Q: The target is a DUF4440 domain-containing protein from Euryarchaeota: MTLPGTPGPLATVLLAHEKARARAWKEKNTRALDVLLAPDFVEINALGRFSKKEVLKTLLPSLTLHEFIISDPRMVVASPDAAVLIYQCIEDITLKGQRIFGTFHVAAHYAKRENKWVLLVWQITPVSC

The starting binder is a nanobody: EVQLVESGGGLVQPGGSLRLSCTTSTSISNLHAMGWYRQAPGKQRELVASIYIIGLIRYADSMKGRFTISRDNARNTVFLEMNNLTTEDTAVYYCNAYRLTRHGYGVEYWGQGTQVTVSS

In silico complex, binder last:
């Protein structure tokens, strides 16, 4: 199954997971986010590298997500149990009173563990200087 | 654009203590992270401690328990309290700051450094 146009079944599932992740951030729903993230989850963003615990306990409460608009999703399948969803997004946040708004690339690394797809690594990078 | 000025270095005997200060030319609430690095002669510059606007503090493993980083927003100052110093702590200590632009890019700033010498 190839992009663009109609995503395949796995791409549809992982895209739905990414939308659920964004919704959990907007709502500050720690429990919903905890379920989506692997126990060994890592986020890489412009502030650095953060463990699952640091994301849930420190980053999530410090950041308000106003908008997260996904476009141009693509998927790389590494194995039946490992895939990367790559997309562009518009992200609008306030971080400790400071507004950050722009276009970014995301690589969202998923693995199937215990018959559930969980997010292992989430990396976000600004598109232009 | 952002200037960082370190102070508080000097000569101290083993087992002694020092407090380093770093004062910024901007409000430190505008800086997403600040920290201390050090460089001993012939060695690579290494992280000592970082303090993030989001509330995280990180220490290099060898400094845990002896060094404490803190900030005073009203004075635009970050401190490093150093206790139980040994000759291995002799280095130039640099203040570092990191700011995200409104578009999410990082900009990094460095001070000129302050010498810490631990010697009998």
């Amino acid at each position: 199954m190839t992009l663009p146009g109609t995503p395949g079944p796995l791409a549809t599932v992982l895209l739905a997971h990414e939308k659920a992740r964004a919704r959990a951030w907007k709502e500050k729903n720690t429990r919903a986010l905890d379920v989506l993230l692997a126990p060994d989850f890592v986020e890489i963003n412009a502030l650095g590298r953060f463990s699952k615990k640091e994301v849930l306990k420190t980053l999530l409460p410090s950041l308000t997500l106003h908008e997260f608009i996904i476009s141009d999703p693509r998927m790389v399948v590494a194995s039946p149990d490992a895939a990367v969803l790559i997309y562009q997004c518009i992200e609008d946040i306030t971080l400790k009173g400071q507004r950050i708004f722009g276009t970014f690339h995301v690589a969202a690394h998923y693995a199937k563990r215990e018959n559930k797809w969980v997010l292992l690594v989430w990396q976000i990078t600004p598109v232009s200087c | 654009e952002v200037q960082l000025v370190e102070s508080g270095g000097g000569l101290v005997q083993p087992g002694g203590s020092l407090r380093l200060s770093c004062t910024t030319s901007t409000s430190i609430s505008n800086l997403h992270a600040m920290g201390w690095y050090r460089q001993a002669p012939g060695k690579q510059r290494e992280l000592v401690a970082s303090i993030y606007i989001i509330g995280l503090i990180r220490y290099a493993d060898s400094m845990k328990g002896r060094f404490t980083i803190s900030r005073d927003n009203a004075r635009n100052t970050v401190f490093l309290e150093m206790n139980n110093l040994t000759t291995e702590d002799t280095a130039v200590y640099y203040c570092n700051a990191y700011r995200l632009t409104r578009h999410g890019y990082g900009v990094e700033y460095w001070g000129q450094g302050t010498q810490v010498t631990v010697s009998s």

How does it sit on the target?

A: All structures and outcomes here are computed, and none has been confirmed by experiment. Numbering runs sequentially along each chain, without an antibody scheme.

In the binder's CDR2, Ile54 and Leu56 cover target Phe50 and nearby helical residues, while Arg58 forms a salt bridge with target Glu54. In CDR3, Tyr98 and Leu100 rest on the target's Ala46–Leu47 loop, Arg102 and His103 hydrogen-bond to the backbone of target Phe101, and Tyr105 reaches the target's C-terminus. CDR1 contributes through Ser29 and His32.

Q: Is changing the binder by I54V and T101S deleterious to binding?

A: Yes, it is predicted to be highly deleterious. Ile54 originally lies against target Phe50, Thr58 and Ser62, while Thr101 only grazes target Ile100. The variant cannot be placed reliably on the target. Each change removes a carbon, and either could be responsible.

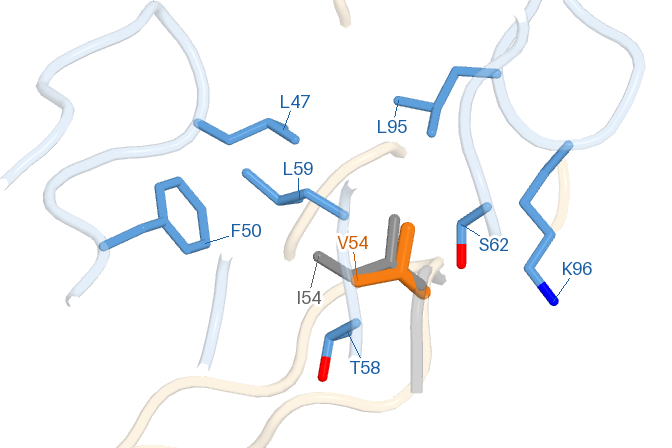
I54V near target Phe50, Thr58 and Ser62, with the old side chain gray, the new one orange and target residues blue. Each close-up shows one of several predicted models, with close polar atoms joined by dashes; the description keeps to bonds found in a majority of the models.

Q: Quick check on R102Y with H103R: gain, loss, or wash?

A: A predicted gain, and this becomes the incumbent, the design that further changes build on. Tyr102 keeps the backbone pairing with target Phe101, adds packing against target Arg99 and Phe101, and hydrogen-bonds to Arg99. Arg103 bonds to the Phe101 backbone as histidine did. Replacing a positive charge beside Arg99 with an aromatic ring plausibly helps, though neither change is isolated.

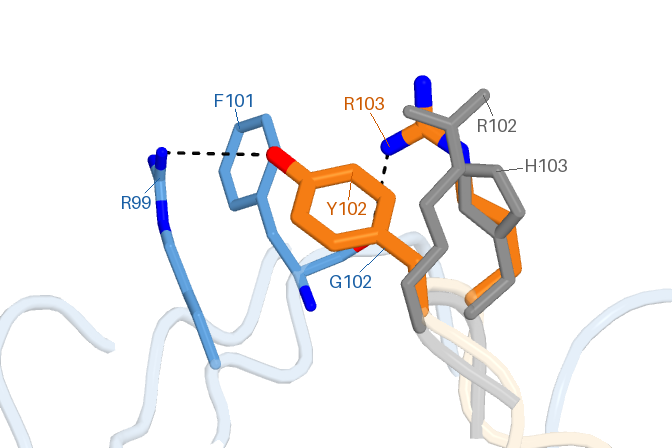
R102Y and H103R beside target Arg99, Phe101 and Gly102.

Q: Does L100W with G104H impair binding?

A: Yes, predicted binding is severely impaired. Leu100 fits against target Ala46, Leu47 and Ile100, and Gly104 skims target Ala46, Ile100, Phe104 and Pro126. With both enlarged, no dependable complex emerges, perhaps because the rings lack room.

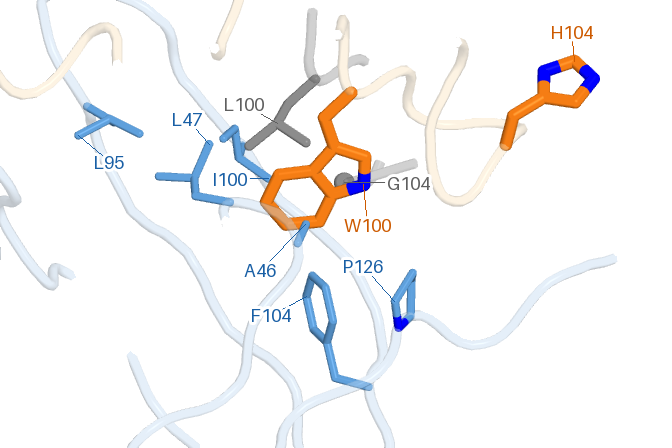
L100W and G104H among target Ala46, Leu47, Ile100 and Phe104.

Q: What do you predict for complex formation with L100Y and R103K?

A: It is predicted to be strongly disfavoured, with no clear binding position. Tyrosine brings bulk and a hydroxyl to leucine's nonpolar site, and lysine may not reproduce Arg103's bond to the target's Phe101 backbone. Either could contribute.

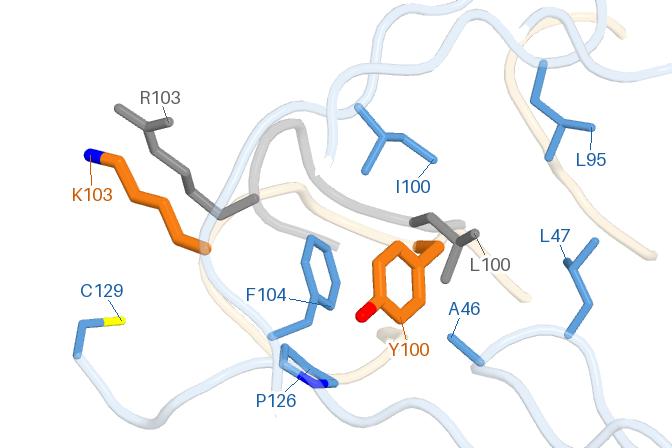
L100Y and R103K, overlaid on the incumbent's pose, with target Ala46, Leu47, Ile100 and Pro126.

Q: Would the nanobody bind better or worse after L56Y and Y102F?

A: Far worse, by prediction, and its placement becomes uncertain. Leu56 contacts target Phe50, Glu54 and Thr58, where a ring may fit poorly. Phenylalanine at 102 keeps the ring but lacks the hydroxyl that presumably bonds to target Arg99.

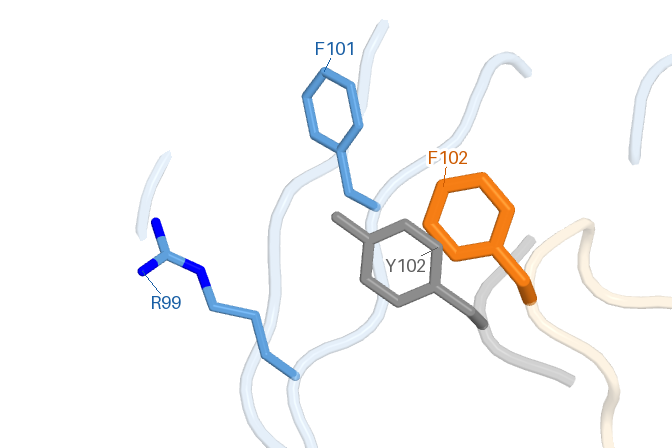
Y102F beside target Arg99 and Phe101.

Q: Is N30H with R58F deleterious?

A: Yes, severely so in the prediction, which finds no trustworthy arrangement. Asn30 only brushes target Gln98, but Arg58 pairs with target Glu54 and bonds to the backbone of target Arg49. Phenylalanine's side chain can do neither, making R58F the likelier cause.

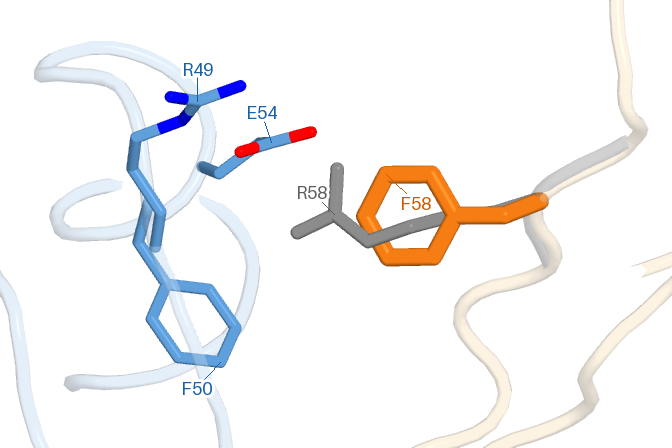
R58F, overlaid on the incumbent's pose, near target Arg49, Phe50 and Glu54.

Q: R58H with R103L: gain, loss, or wash?

A: A large predicted loss, leaving the new contacts unknown. Histidine is shorter than arginine and mostly uncharged, so probably a poor partner for target Glu54. Leucine's side chain cannot hydrogen-bond to the target's Phe101 backbone, so both loops may lose polar contacts.

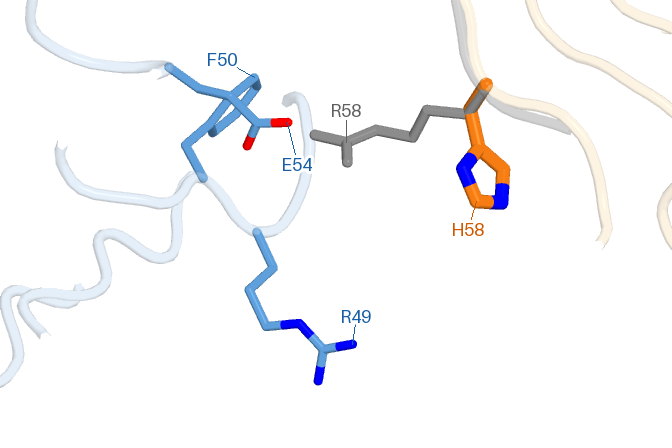
R58H, overlaid on the incumbent's pose, with target Arg49, Phe50 and Glu54.

Q: Do Y102L and R103S impair binding?

A: Yes, modelled binding is impaired. Leu102 retains the backbone pairing with target Phe101 but loses tyrosine's packing and its bond to target Arg99. Ser103 makes only glancing contacts and loses arginine's bond to Phe101. This suggests that side chains matter along this target strand, beyond the backbone pairing.

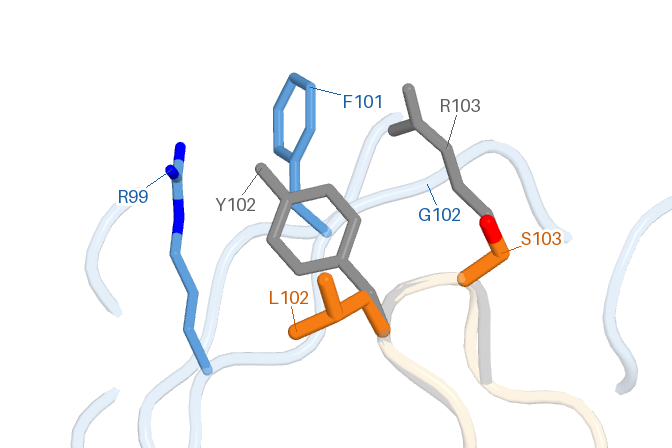
Y102L and R103S beside target Arg99, Phe101 and Gly102.

Q: How should Y52I with L100F affect complex formation?

A: It is predicted to be heavily disfavoured. Tyr52 hardly meets target Leu47, whereas Leu100 nestles against target Ala46, Leu47 and Ile100. The variant has no reliable fit. Phenylalanine is nonpolar too, so shape may matter at 100, although every ring tried there comes with another change.

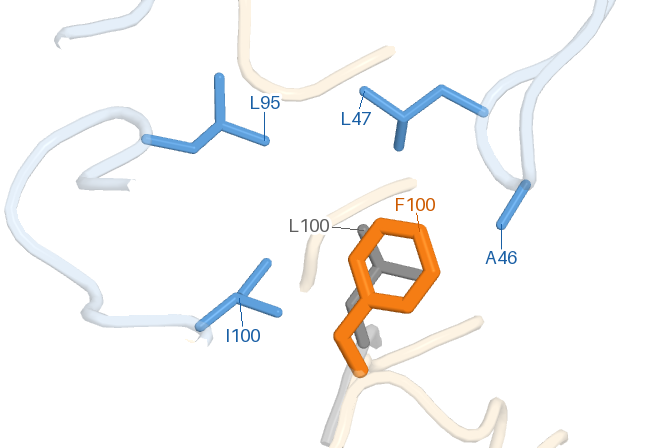
L100F among target Ala46, Leu47, Leu95 and Ile100.

Q: Better or worse after R58T and Y105A?

A: Much worse, as computed, with no settled binding position. Threonine cannot make Arg58's salt bridge to target Glu54. Alanine removes a side chain that lies along target Pro126, Val127 and Cys129 and bonds to the backbone there. Their shares of the loss cannot be separated.

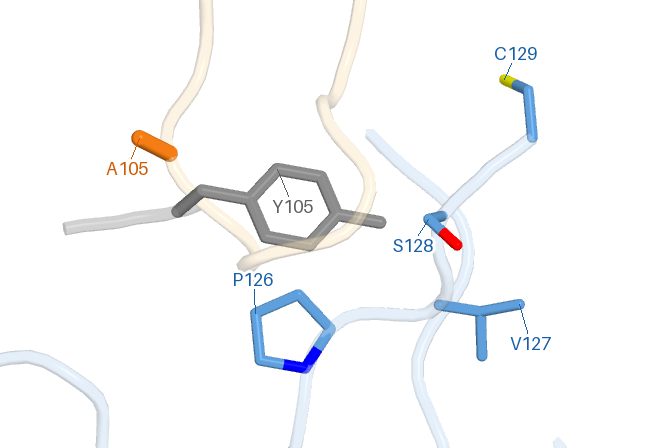
Y105A beside target Pro126, Val127, Ser128 and Cys129.

Q: Is Y52N with I54V deleterious?

A: Yes, it is predicted to be deleterious. Asn52, like the tyrosine, stays at the margin. Val54 keeps target Thr58 and Ser62 but no longer reaches Phe50. Binder Ile53 gains contact with target Leu95, while binder Tyr98 and Leu100 lose packing on target Ala46 and Leu47 respectively, and Tyr102 loses its bond to target Arg99. Since this complex holds together, I54V alone may not explain the larger loss alongside T101S.

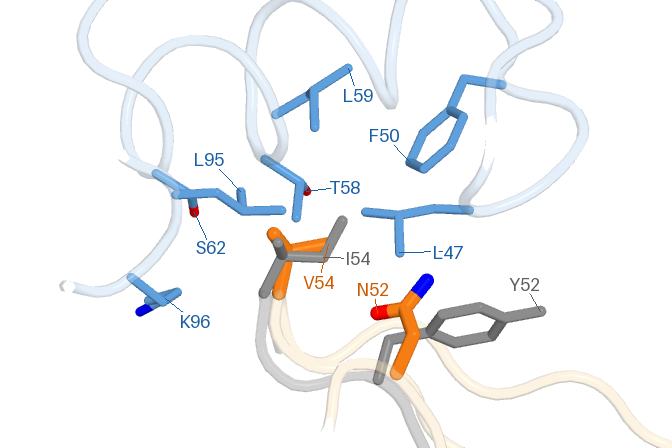
I54V and Y52N near target Leu47, Phe50, Thr58 and Ser62.

Q: Gain, loss, or wash for I54Y with Y102W?

A: A large predicted loss, with no convincing complex. Tyrosine may crowd Ile54's site between target Phe50, Thr58 and Ser62, and tryptophan may not match Tyr102's fit against target Arg99 and Phe101.

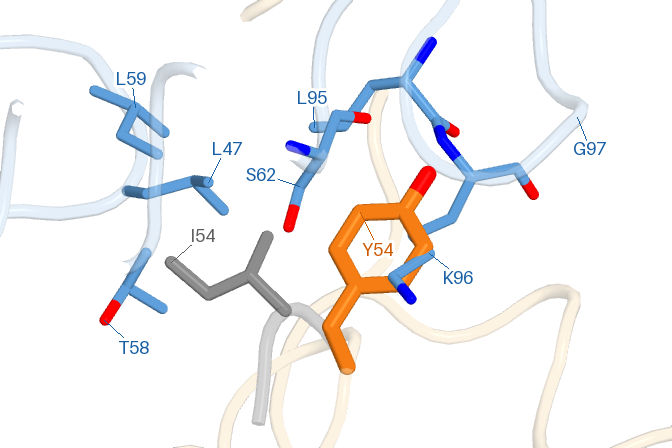
I54Y, overlaid on the incumbent's pose, near target Thr58, Leu59, Ser62 and Leu95.

Q: Does I54L with Y102S impair binding?

A: Yes, binding is expected to suffer greatly, and the variant's position is unresolved. Serine gives up the ring that covers target Arg99 and Phe101. Leucine matches isoleucine's size but branches differently, which might disturb the fit near target Phe50.

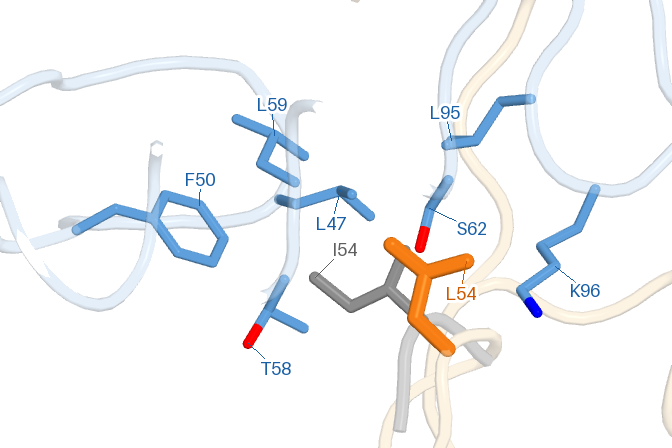
I54L, overlaid on the incumbent's pose, near target Phe50, Thr58 and Ser62.

Q: What is the prediction for L56I with Y105E?

A: Complex formation is predicted to be about unchanged, so the incumbent stays. Ile56 preserves leucine's contacts with target Phe50, Glu54 and Thr58. Glu105 keeps target Pro126 but loses the packing and backbone bonds at Val127 and Cys129. The bonds from binder Tyr102 to target Arg99 and from binder Arg103 to target Phe101 also disappear. The contacts do not explain why this costs so little.

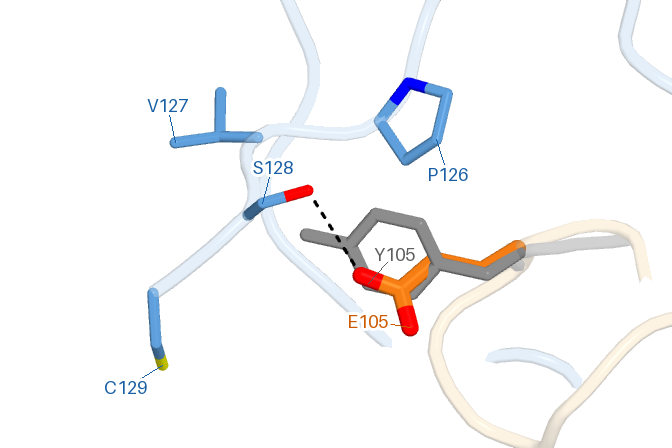
Y105E beside target Pro126, Val127, Ser128 and Cys129.

Q: Would binding be better or worse after L56F and Y98I?

A: Far worse in the prediction, with no credible placement. Isoleucine cannot reproduce a side-chain hydrogen bond from Tyr98 to the target's Ala46 backbone. Phenylalanine again puts a ring where Leu56 meets target Phe50, Glu54 and Thr58, possibly crowding them.

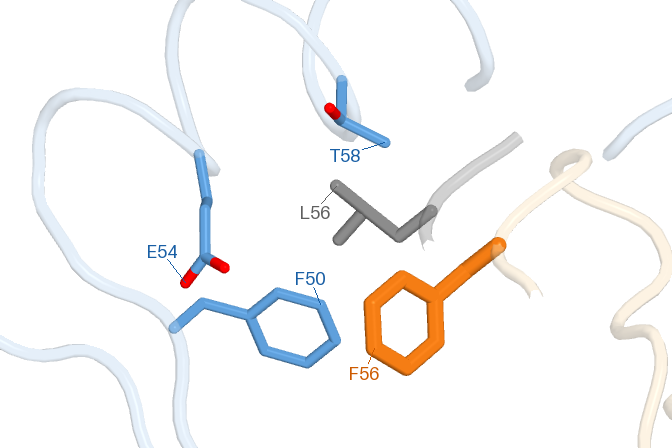
L56F beside target Phe50, Glu54 and Thr58.

Q: Is Y98L with G106P deleterious?

A: No, it is predicted to be advantageous, and this variant becomes the incumbent. Leu98 trades tyrosine's bond and packing at target Ala46 for packing against target Leu47. Pro106 now covers Ala46, where glycine had no lasting contact, and binder Ile54 gains target Leu59. The two changes appear complementary, and proline may also stiffen CDR3.

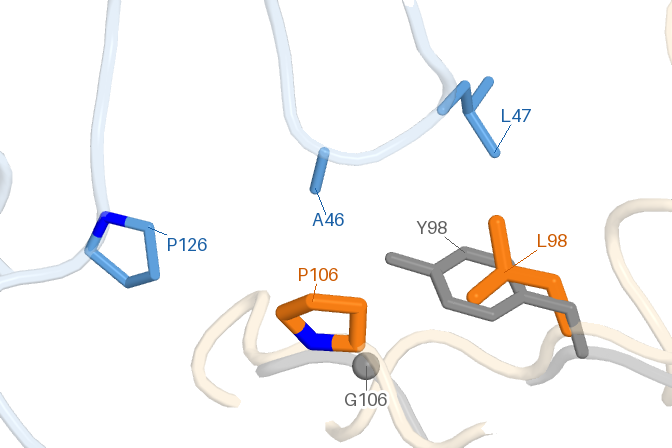
Y98L and G106P near target Ala46, Leu47 and Pro126.

Q: Which design is best overall?

A: The one carrying Y98L, R102Y, H103R and G106P, which has a confidently modelled interface and is predicted to bind better than the start: EVQLVESGGGLVQPGGSLRLSCTTSTSISNLHAMGWYRQAPGKQRELVASIYIIGLIRYADSMKGRFTISRDNARNTVFLEMNNLTTEDTAVYYCNALRLTYRGYPVEYWGQGTQVTVSS

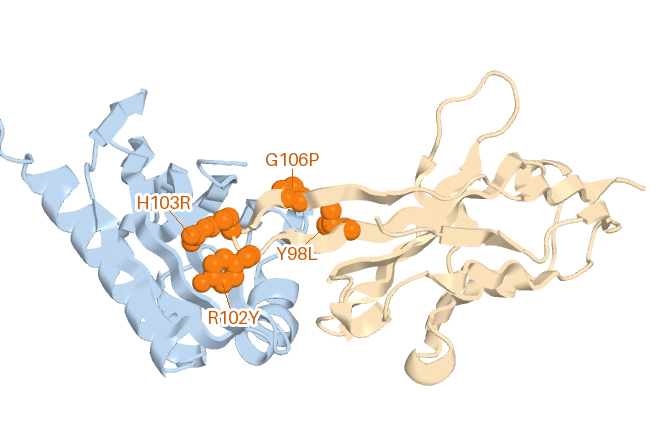
The whole final complex, with the target pale blue, the binder pale orange and side chains that differ from the start as orange spheres.

Q: What does this target want from a binder?

A: Because the changes come in pairs, preferences at single positions are inferences. In CDR2, the predictions favour isoleucine at 54 and leucine or isoleucine at 56 over target Phe50 and the adjoining helical surface, with Arg58 pairing with target Glu54.

In CDR3, they favour Leu98, Leu100 and Pro106 as nonpolar cover for target Ala46 and Leu47. Along the target's Arg99–Phe101 strand, they favour Tyr102 with Arg103, combining ring packing with hydrogen bonds to the backbone. Binder position 105 looks more forgiving, accepting glutamate alongside L56I.

The predictions argue against aromatic rings at binder positions 54, 56 and 100, against shortening Ile54, and against replacing Arg58 or Tyr102.